Design review of a nanobody against a bacterial antibiotic biosynthesis monooxygenase

The target is a bacterial antibiotic biosynthesis monooxygenase, or one domain of it: MIVEYIRYSIPEDGRDAFVDAYERAARALAASQHCLTYELSSCDEDPSQYVLRIEWDSSKGHLEGFRRSEHFRAFLPHIQPYVKAIAEMRHYTPTRVAGAGGGHASG

Starting nanobody: EVQLVESGGGLVQPGGSLTLSCAASGFSLGGFAMAWYRQAPGKKRELVAGIDYDGSTLYMDSVKGRFTISRDNAKNSVYLQMNSLRAEDTAVYYCARLLDLGFLGDYVELSWGQGTLVTVSS

Here is the predicted structure of the unmutated complex.
């Protein structure tokens, strides 16, 4: 599994449209067998900043599977207006330090 | 602001070698695909080599085995090692930041450098 973080810097006038565009684009992520989870979050300290967190089954699943698929062709047009607003894009391998915290009622 | 600065171009004899460097600022290379393009006089700009975040590469056919693209994320830099240079390799070489290595026939180019001239004298 690999975790992708994409950070965007979005001008105030475009923030609602950005979130709406990602809601539409997320349908393609949800349809991909290689995407395990996705989440778009806004930064409380700086409202111009957003972070998309995607869990992919593998880097090969991301780059050869998703990026070469009809799902990527469905995804890209929605986010195309915002690709130049990407400030950072990084990939992380989870370590052994992961778990559910004490706030999970079912745990 | 995003900037890409190429260096290492120059005059070289056929059969010679050059190393091009591309220093990035205003962003981290990180998970972006990076590429070298070239444009010879009177020709369209063409992709020469690309490298994605997992280290996978692609090359145009005429440079395979002669050119090697590499990236050093810690130095925020991309390199093109050019060996066995030919007169046809004469061009301005551009570093580019891409969203991906181009799959749908169109690359999504995000940023470009100003270019560095490579001249291979016959």
């Amino acid at each position: 599994m690999i975790v992708e973080y994409i950070r965007y810097s979005i001008p105030e006038d475009g923030r609602d449209a950005f979130v709406d565009a990602y809601e539409r684009a997320a349908r393609a992520l949800a349809a991909s067998q290689h995407c395990l989870t996705y989440e778009l979050s806004s930064c409380d300290e700086d409202p111009s900043q957003y972070v998309l967190r995607i869990e992919w089954d593998s880097s090969k699943g991301h780059l050869e599977g998703f990026r070469r698929s009809e799902h990527f062709r469905a995804f890209l047009p929605h986010i195309q207006p915002y690709v130049k607003a990407i400030a950072e894009m990084r990939h992380y391998t989870p370590t052994r330090v992961a778990g559910a915290g004490g706030g999970h009622a079912s745990g | 602001e995003v900037q890409l600065v190429e260096s290492g171009g120059g005059l070289v004899q056929p059969g010679g070698s050059l190393t091009l460097s591309c220093a990035a600022s205003g962003f981290s290379l990180g998970g972006f695909a990076m590429a070298w393009y070239r444009q010879a006089p009177g020709k369209k700009r063409e992709l020469v080599a690309g490298i994605d975040y997992d280290g996978s590469t692609l090359y145009m056919d005429s440079v395979k085995g002669r050119f090697t693209i590499s990236r050093d994320n810690a130095k925020n830099s991309v390199y093109l090692q050019m060996n066995s240079l030919r007169a046809e390799d004469t061009a301005v070489y551009y570093c580019a930041r891409l969203l991906d290595l181009g799959f749908l026939g169109d690359y999504v180019e995000l940023s470009w450098g100003q270019g560095t001239l490579v001249t291979v004298s016959s």

All structures and binding effects described here come from computational prediction, not laboratory measurement.

The first step makes R97I+Y107L in the binder's CDR3 (numbered sequentially along the chain), and predicted affinity is higher than at the start. R97 only grazes target I86, and I97 has no steady partner. L107 gains a backbone hydrogen bond to target Q80, while binder D100 gains a salt bridge to target R67. Neither bond uses a new side chain, so the benefit may lie in how the loop sits. This design becomes the incumbent.

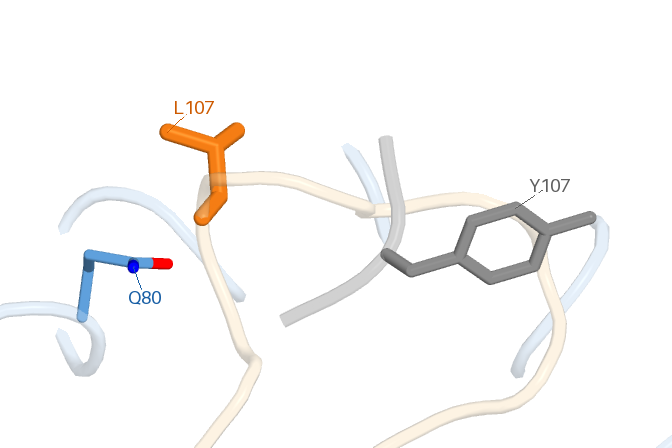
Y107L near target Q80, with the old binder overlaid on the new pose, the old side chain gray, the new one orange and target residues blue. Throughout, dashed lines are the polar contacts of just the one model drawn; the discussion ignores those that don't recur across predictions.

With D52P+Y53F in CDR2, the binder is predicted to bind more weakly than the incumbent. Proline loses D52's contact with target L63. F53 packs against target I2, L63 and H91 but lacks the hydroxyl for tyrosine's hydrogen bond to target H62. Either loss could matter, and the pair is dropped.

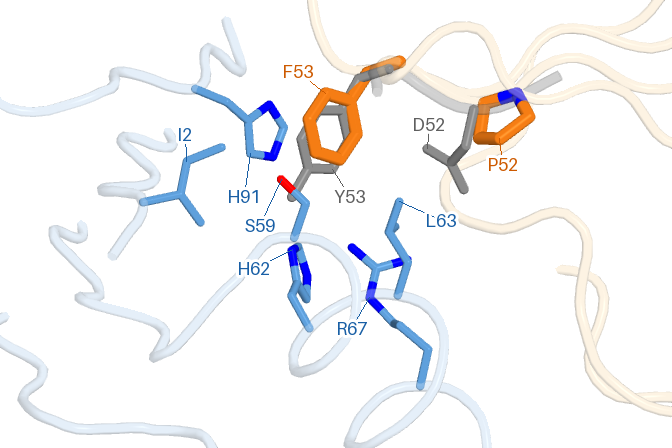
D52P+Y53F among target I2, S59, H62, L63, R67 and H91.

There is reason to expect that L98D+V108G in CDR3 strengthens binding. Position 98 has no steady contact before or after, and glycine gives up V108's packing against target L76. The pose shifts, however: binder L99 trades target R67 and M89 for Q80 and K84, and binder D100 also bonds to Q80. Glycine's flexibility may let the loop resettle. Both replacements are kept.

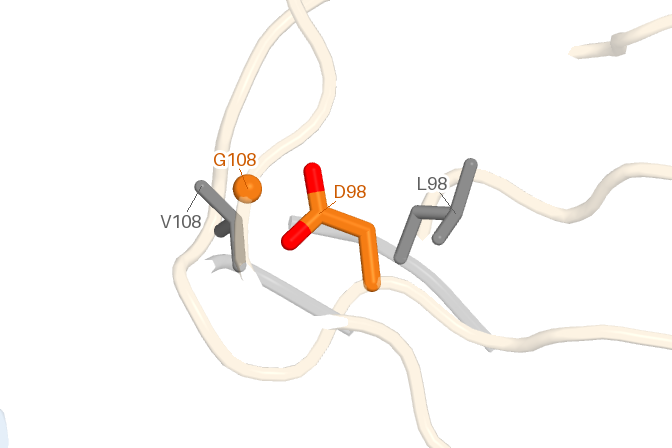
L98D+V108G, with the old binder overlaid on the new pose.

As for D54R+F103G, the binder ends up binding worse in the model. Position 54 in CDR2 still touches target L63, but glycine removes the CDR3 ring that lies against target R67 and R68. The pose moves, and binder Y53 loses its bond to target H62, so the cost may be spread over both loops. The incumbent stays.

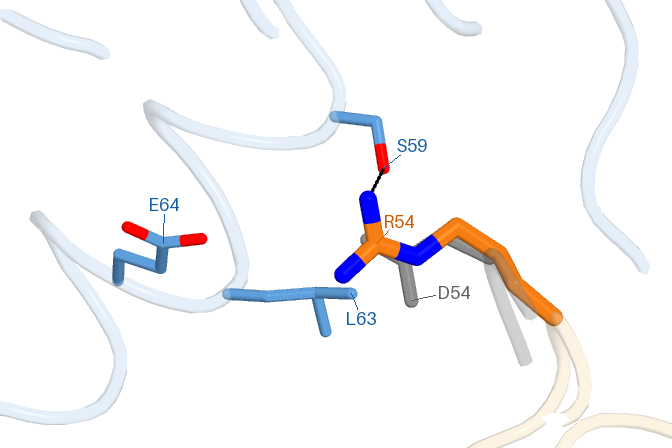
D54R beside target S59, L63 and E64.

The predicted affinity of F32L+Y53S is far below the incumbent's. F32 in CDR1 normally covers target I86 and M89, while binder Y53 meets target S59, H62, L63 and H91. With both rings replaced by smaller side chains, no reliable pose emerges, suggesting that one or both anchor the binder. Neither replacement is kept.

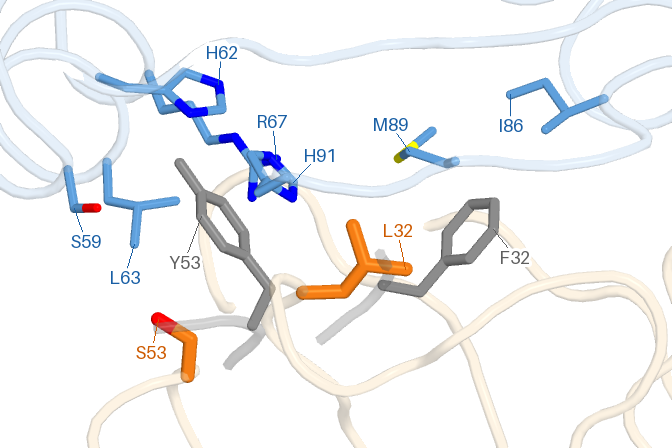
F32L+Y53S with target S59, H62, L63, I86, M89 and H91.

The next step evaluates D52F+L101R, which is expected to bind more weakly. F52 still contacts target L63. L101 in CDR3 packs against the hydrophobic target residues F72 and V83, whereas arginine lies beside the like-charged target R68 in a shifted pose. Lost packing and repulsion are plausible causes, and the incumbent stands.

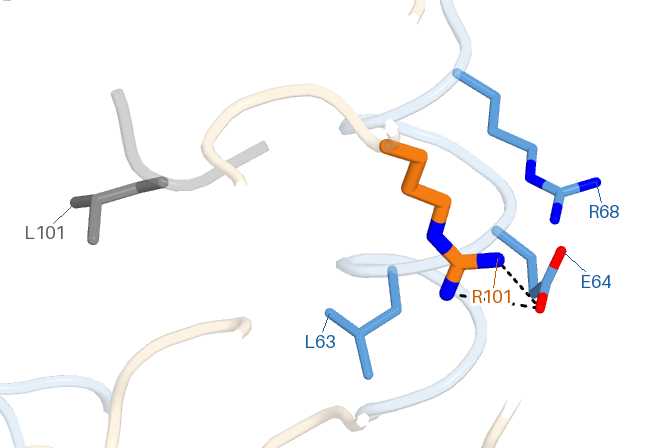
L101R near target L63, E64 and R68, with the old binder overlaid on the new pose.

I97R+G105P in CDR3 can be expected to make binding stronger. Unlike isoleucine, the restored arginine hydrogen-bonds to the backbone of target V83 and I86, which it does not do in the starting design. Position 105 has no steady contact either way, though proline may stiffen the loop. As the pose shifts, binder L99 returns to target R67 and binder D100 reaches target F72. Both replacements carry forward.

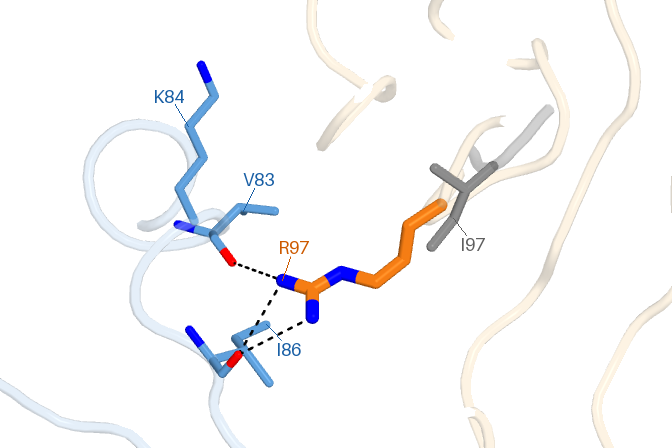
I97R beside target V83, K84 and I86.

With G30S+G31H in CDR1, predicted binding ends up far worse. Position 30 still has no steady partner. G31 only brushes target M89 and H91, while histidine packs along target E88, M89 and R90 and bonds to the M89 backbone. These gains do not explain the drop; the loop may need one or both glycines. The pair is discarded.

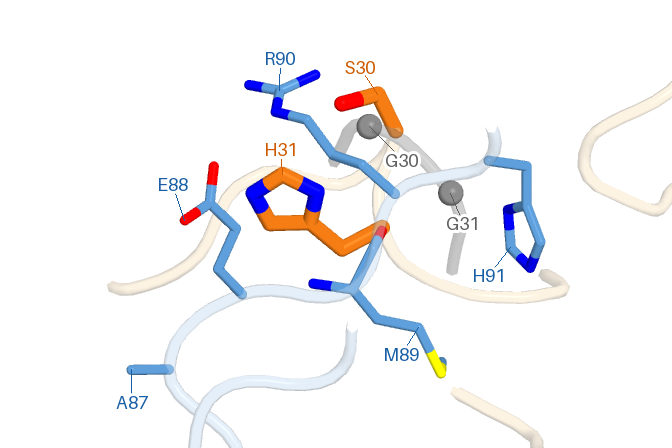
G30S+G31H along target A87 to H91.

For Y53D+D100S, computed affinity is far lower, and the binder cannot be placed with confidence. Aspartate puts a short, charged group where tyrosine spans target S59, H62, L63 and H91. Serine replaces a CDR3 residue that rests on target F72 and bonds through its backbone to target R68. The result fits an anchoring role for Y53 without isolating it, and the incumbent stays.

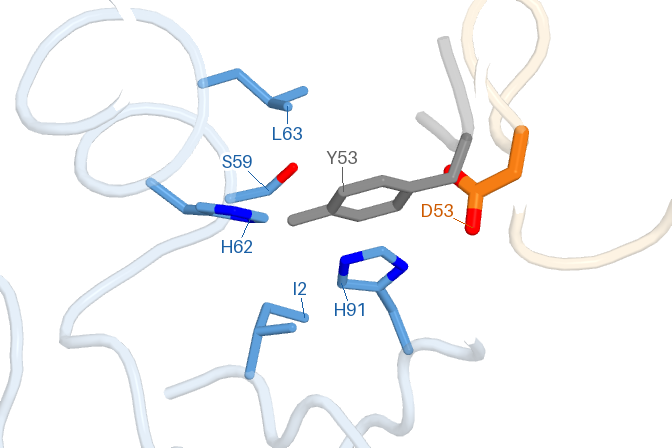
Y53D among target I2, S59, H62, L63 and H91.

Next comes L104D+L107F in CDR3, modelled as binding much more weakly. L104 lies across target F72, R73 and L76, whereas aspartate offers only a salt bridge to R73. F107 keeps target L76 and trades P77 for Q80. An ion pair probably cannot repay the lost hydrophobic cover on this helix. Neither replacement is retained.

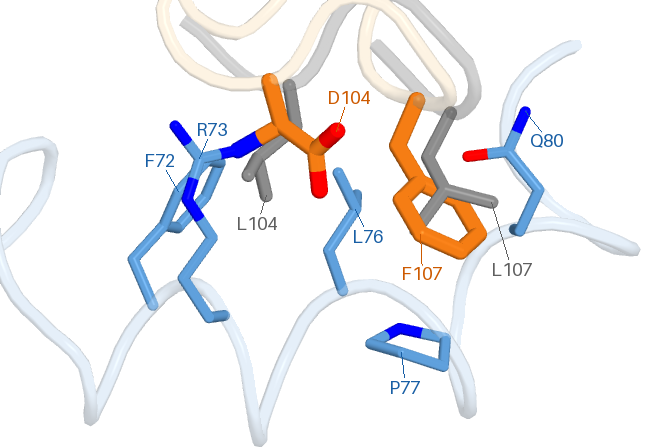
L104D+L107F against target F72, R73, L76, P77 and Q80.

There is reason to expect that D54L+L101E makes binding far weaker. L54 keeps the contact with target L63, and E101 turns a glancing contact with target R68 into a salt bridge. However, binder Y53 loses target S59 and H62, hydrogen bond included, which may outweigh the new charge pair. The incumbent is unchanged.

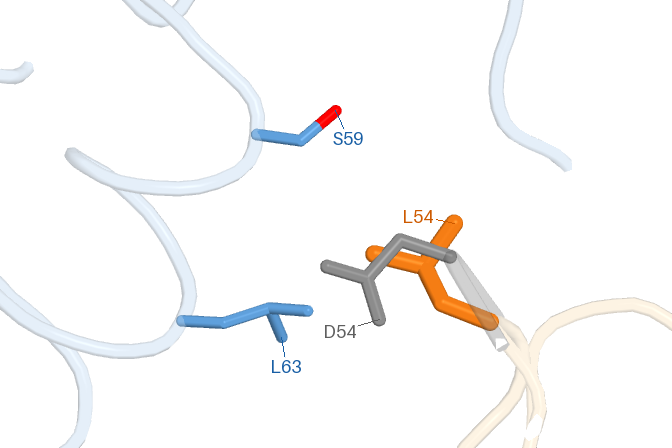
D54L beside target S59 and L63.

As for F103G+L107Y, the binder is predicted to bind worse. Glycine forfeits F103's packing against target R67, R68, F72 and R73. Y107 keeps target L76 and adds a backbone bond to Q80, and binder D100 gains salt bridges to target R67 and R68. These gains apparently fall short of replacing the lost packing, and the pair is set aside.

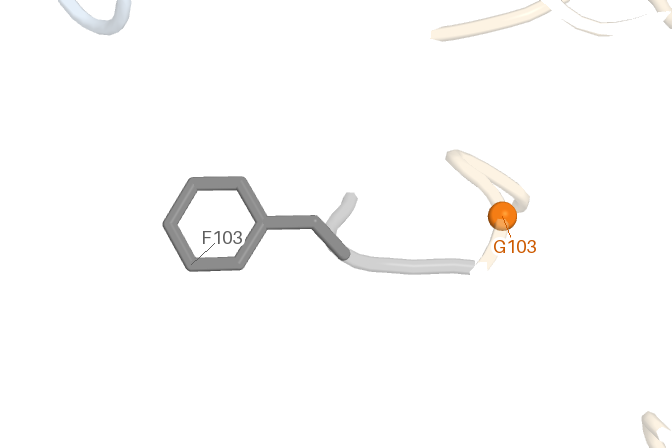
F103G, with the old binder overlaid on the new pose.

The D54T+F103W variant's modelled affinity is far lower than the incumbent's. Threonine retains little of D54's contact with target L63, and binder Y53 again loses its bond to target H62. The bulkier tryptophan sits on target F72 and L76, leaving the arginines that F103 covers. Either disturbance could be responsible, and both replacements are dropped.

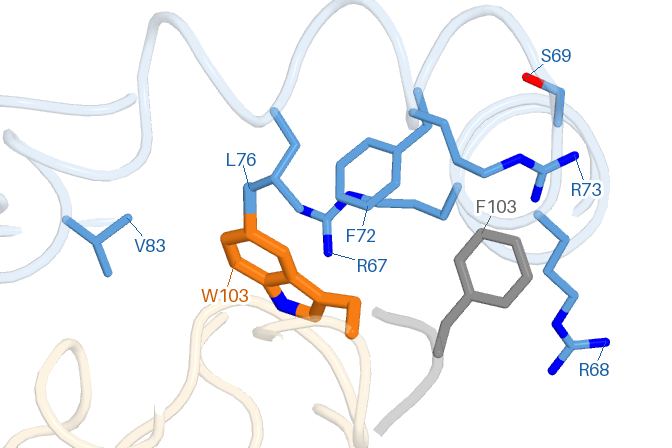
F103W near target R67, R68, F72, R73 and L76.

With L107V+L110F in CDR3, the binder is expected to bind about as strongly as the incumbent. V107 keeps target L76 and trades P77 for packing and a backbone bond at Q80. F110 adds target K84 to leucine's contact with V83. Both positions appear to tolerate these hydrophobic alternatives, but the incumbent stays.

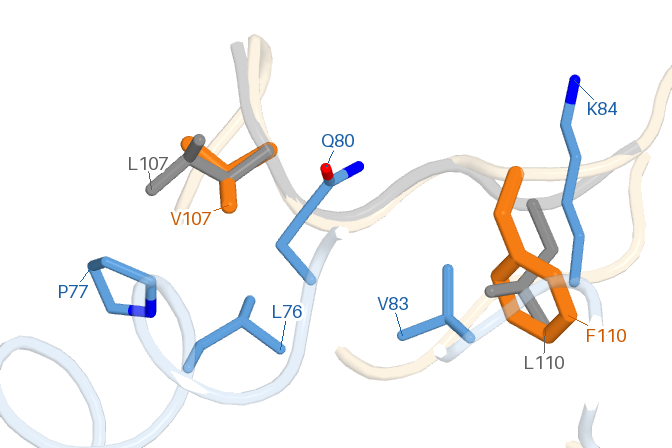
L107V+L110F along target L76, P77, Q80, V83 and K84.

S28R+F32D in CDR1 can be expected to weaken binding greatly. S28 hydrogen-bonds to target R90. Arginine makes backbone bonds and a salt bridge to target E88, but brings positive charge near target R7 and R90. D32 only skims target I86 and M89, a nonpolar patch that probably suits phenylalanine much better. The pair is rejected.

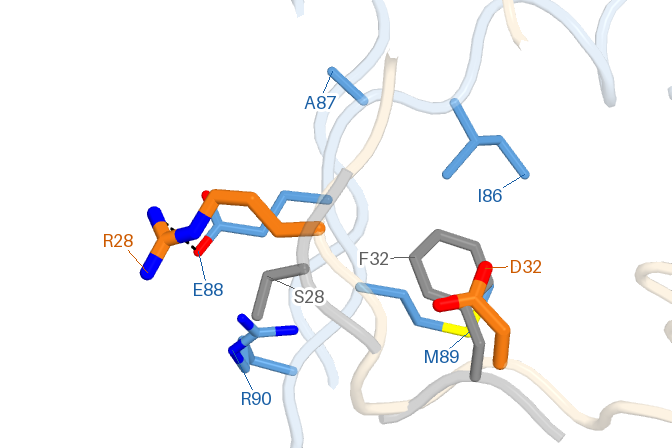
S28R+F32D along target I86 to R90.

As for S56T+L107F, computed binding ends up worse. In CDR2, S56 just brushes target L63, while threonine hydrogen-bonds to target K60. F107 retains target L76 and P77 and adds packing and a backbone bond at Q80. The contacts do not account for the decline, and the incumbent stands.

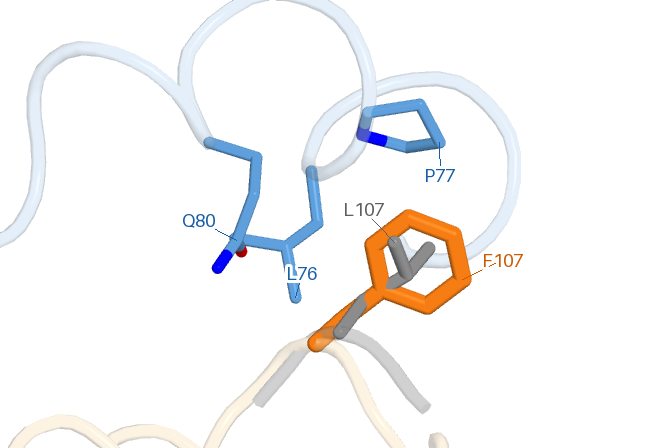
L107F beside target L76, P77 and Q80.

Seemingly, F103E+L110F leaves predicted affinity about the same. Glutamate gives up target R67 and R68 but still packs against F72 and forms a salt bridge with R73, while binder F110 again reaches target V83 and K84. Charge pairing may compensate for the missing ring on this arginine-rich surface. The pair is not adopted.

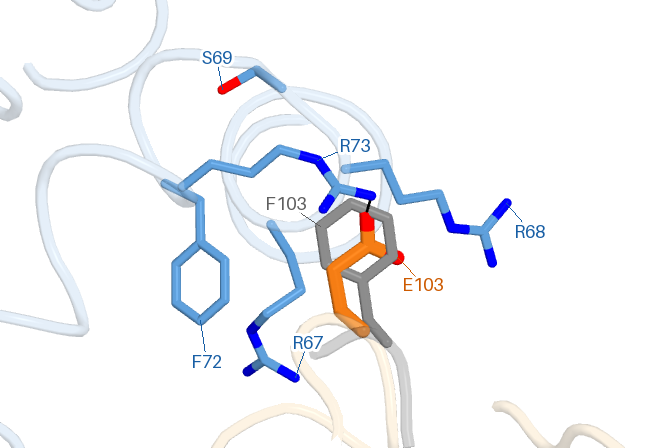
F103E among target R67, R68, S69, F72 and R73.

The next step evaluates F32L+D52S, which is predicted to bind far more weakly. Leucine replaces the ring lying on target I86, E88 and M89, serine replaces the aspartate against target L63, and no dependable pose results. This fits a need for F32, although D52S may share the blame. The incumbent stays.

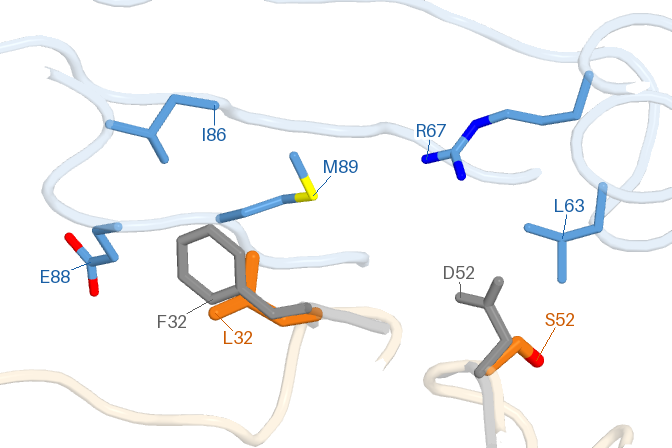
F32L+D52S with target L63, R67, I86, E88 and M89.

The best design overall is L98D+G105P+Y107L+V108G, with R97 restored. It has a confidently modelled interface and is predicted to bind far better than the starting nanobody.

Final sequence: EVQLVESGGGLVQPGGSLTLSCAASGFSLGGFAMAWYRQAPGKKRELVAGIDYDGSTLYMDSVKGRFTISRDNAKNSVYLQMNSLRAEDTAVYYCARDLDLGFLPDLGELSWGQGTLVTVSS

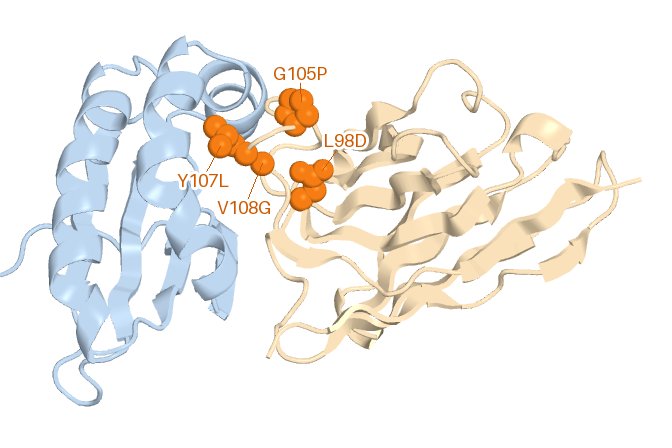
The final complex, with the target pale blue, the binder pale orange and side chains that differ from the start as orange spheres.

The predictions favor two aromatic anchors on the binder: F32 on target I86, E88 and M89, and Y53 against target S59, L63 and H91 with a hydrogen bond to H62. Around them, they favor keeping binder S28 for target R90, the glycines at 30 and 31, and binder D52 and D54 beside target L63. In CDR3, they favor R97 reaching the target backbone at V83 and I86, and backbone bonds from binder L99 and D100 to target R67 and R68. Binder position 103 appears to need a side chain that engages both target F72 and R73, as phenylalanine and glutamate do. Leucines at binder 104, 107 and 110 suit the helical surface from target F72 to V83, while binder D98, P105 and G108 may help through loop shape.

The predictions argue against shrinking or charging the anchors, glycine or tryptophan at 103, charge at 101 or 104, and aromatic rings at 107. An added salt bridge is no assurance of better predicted binding. Because every step pairs two replacements, each single-position preference remains an inference.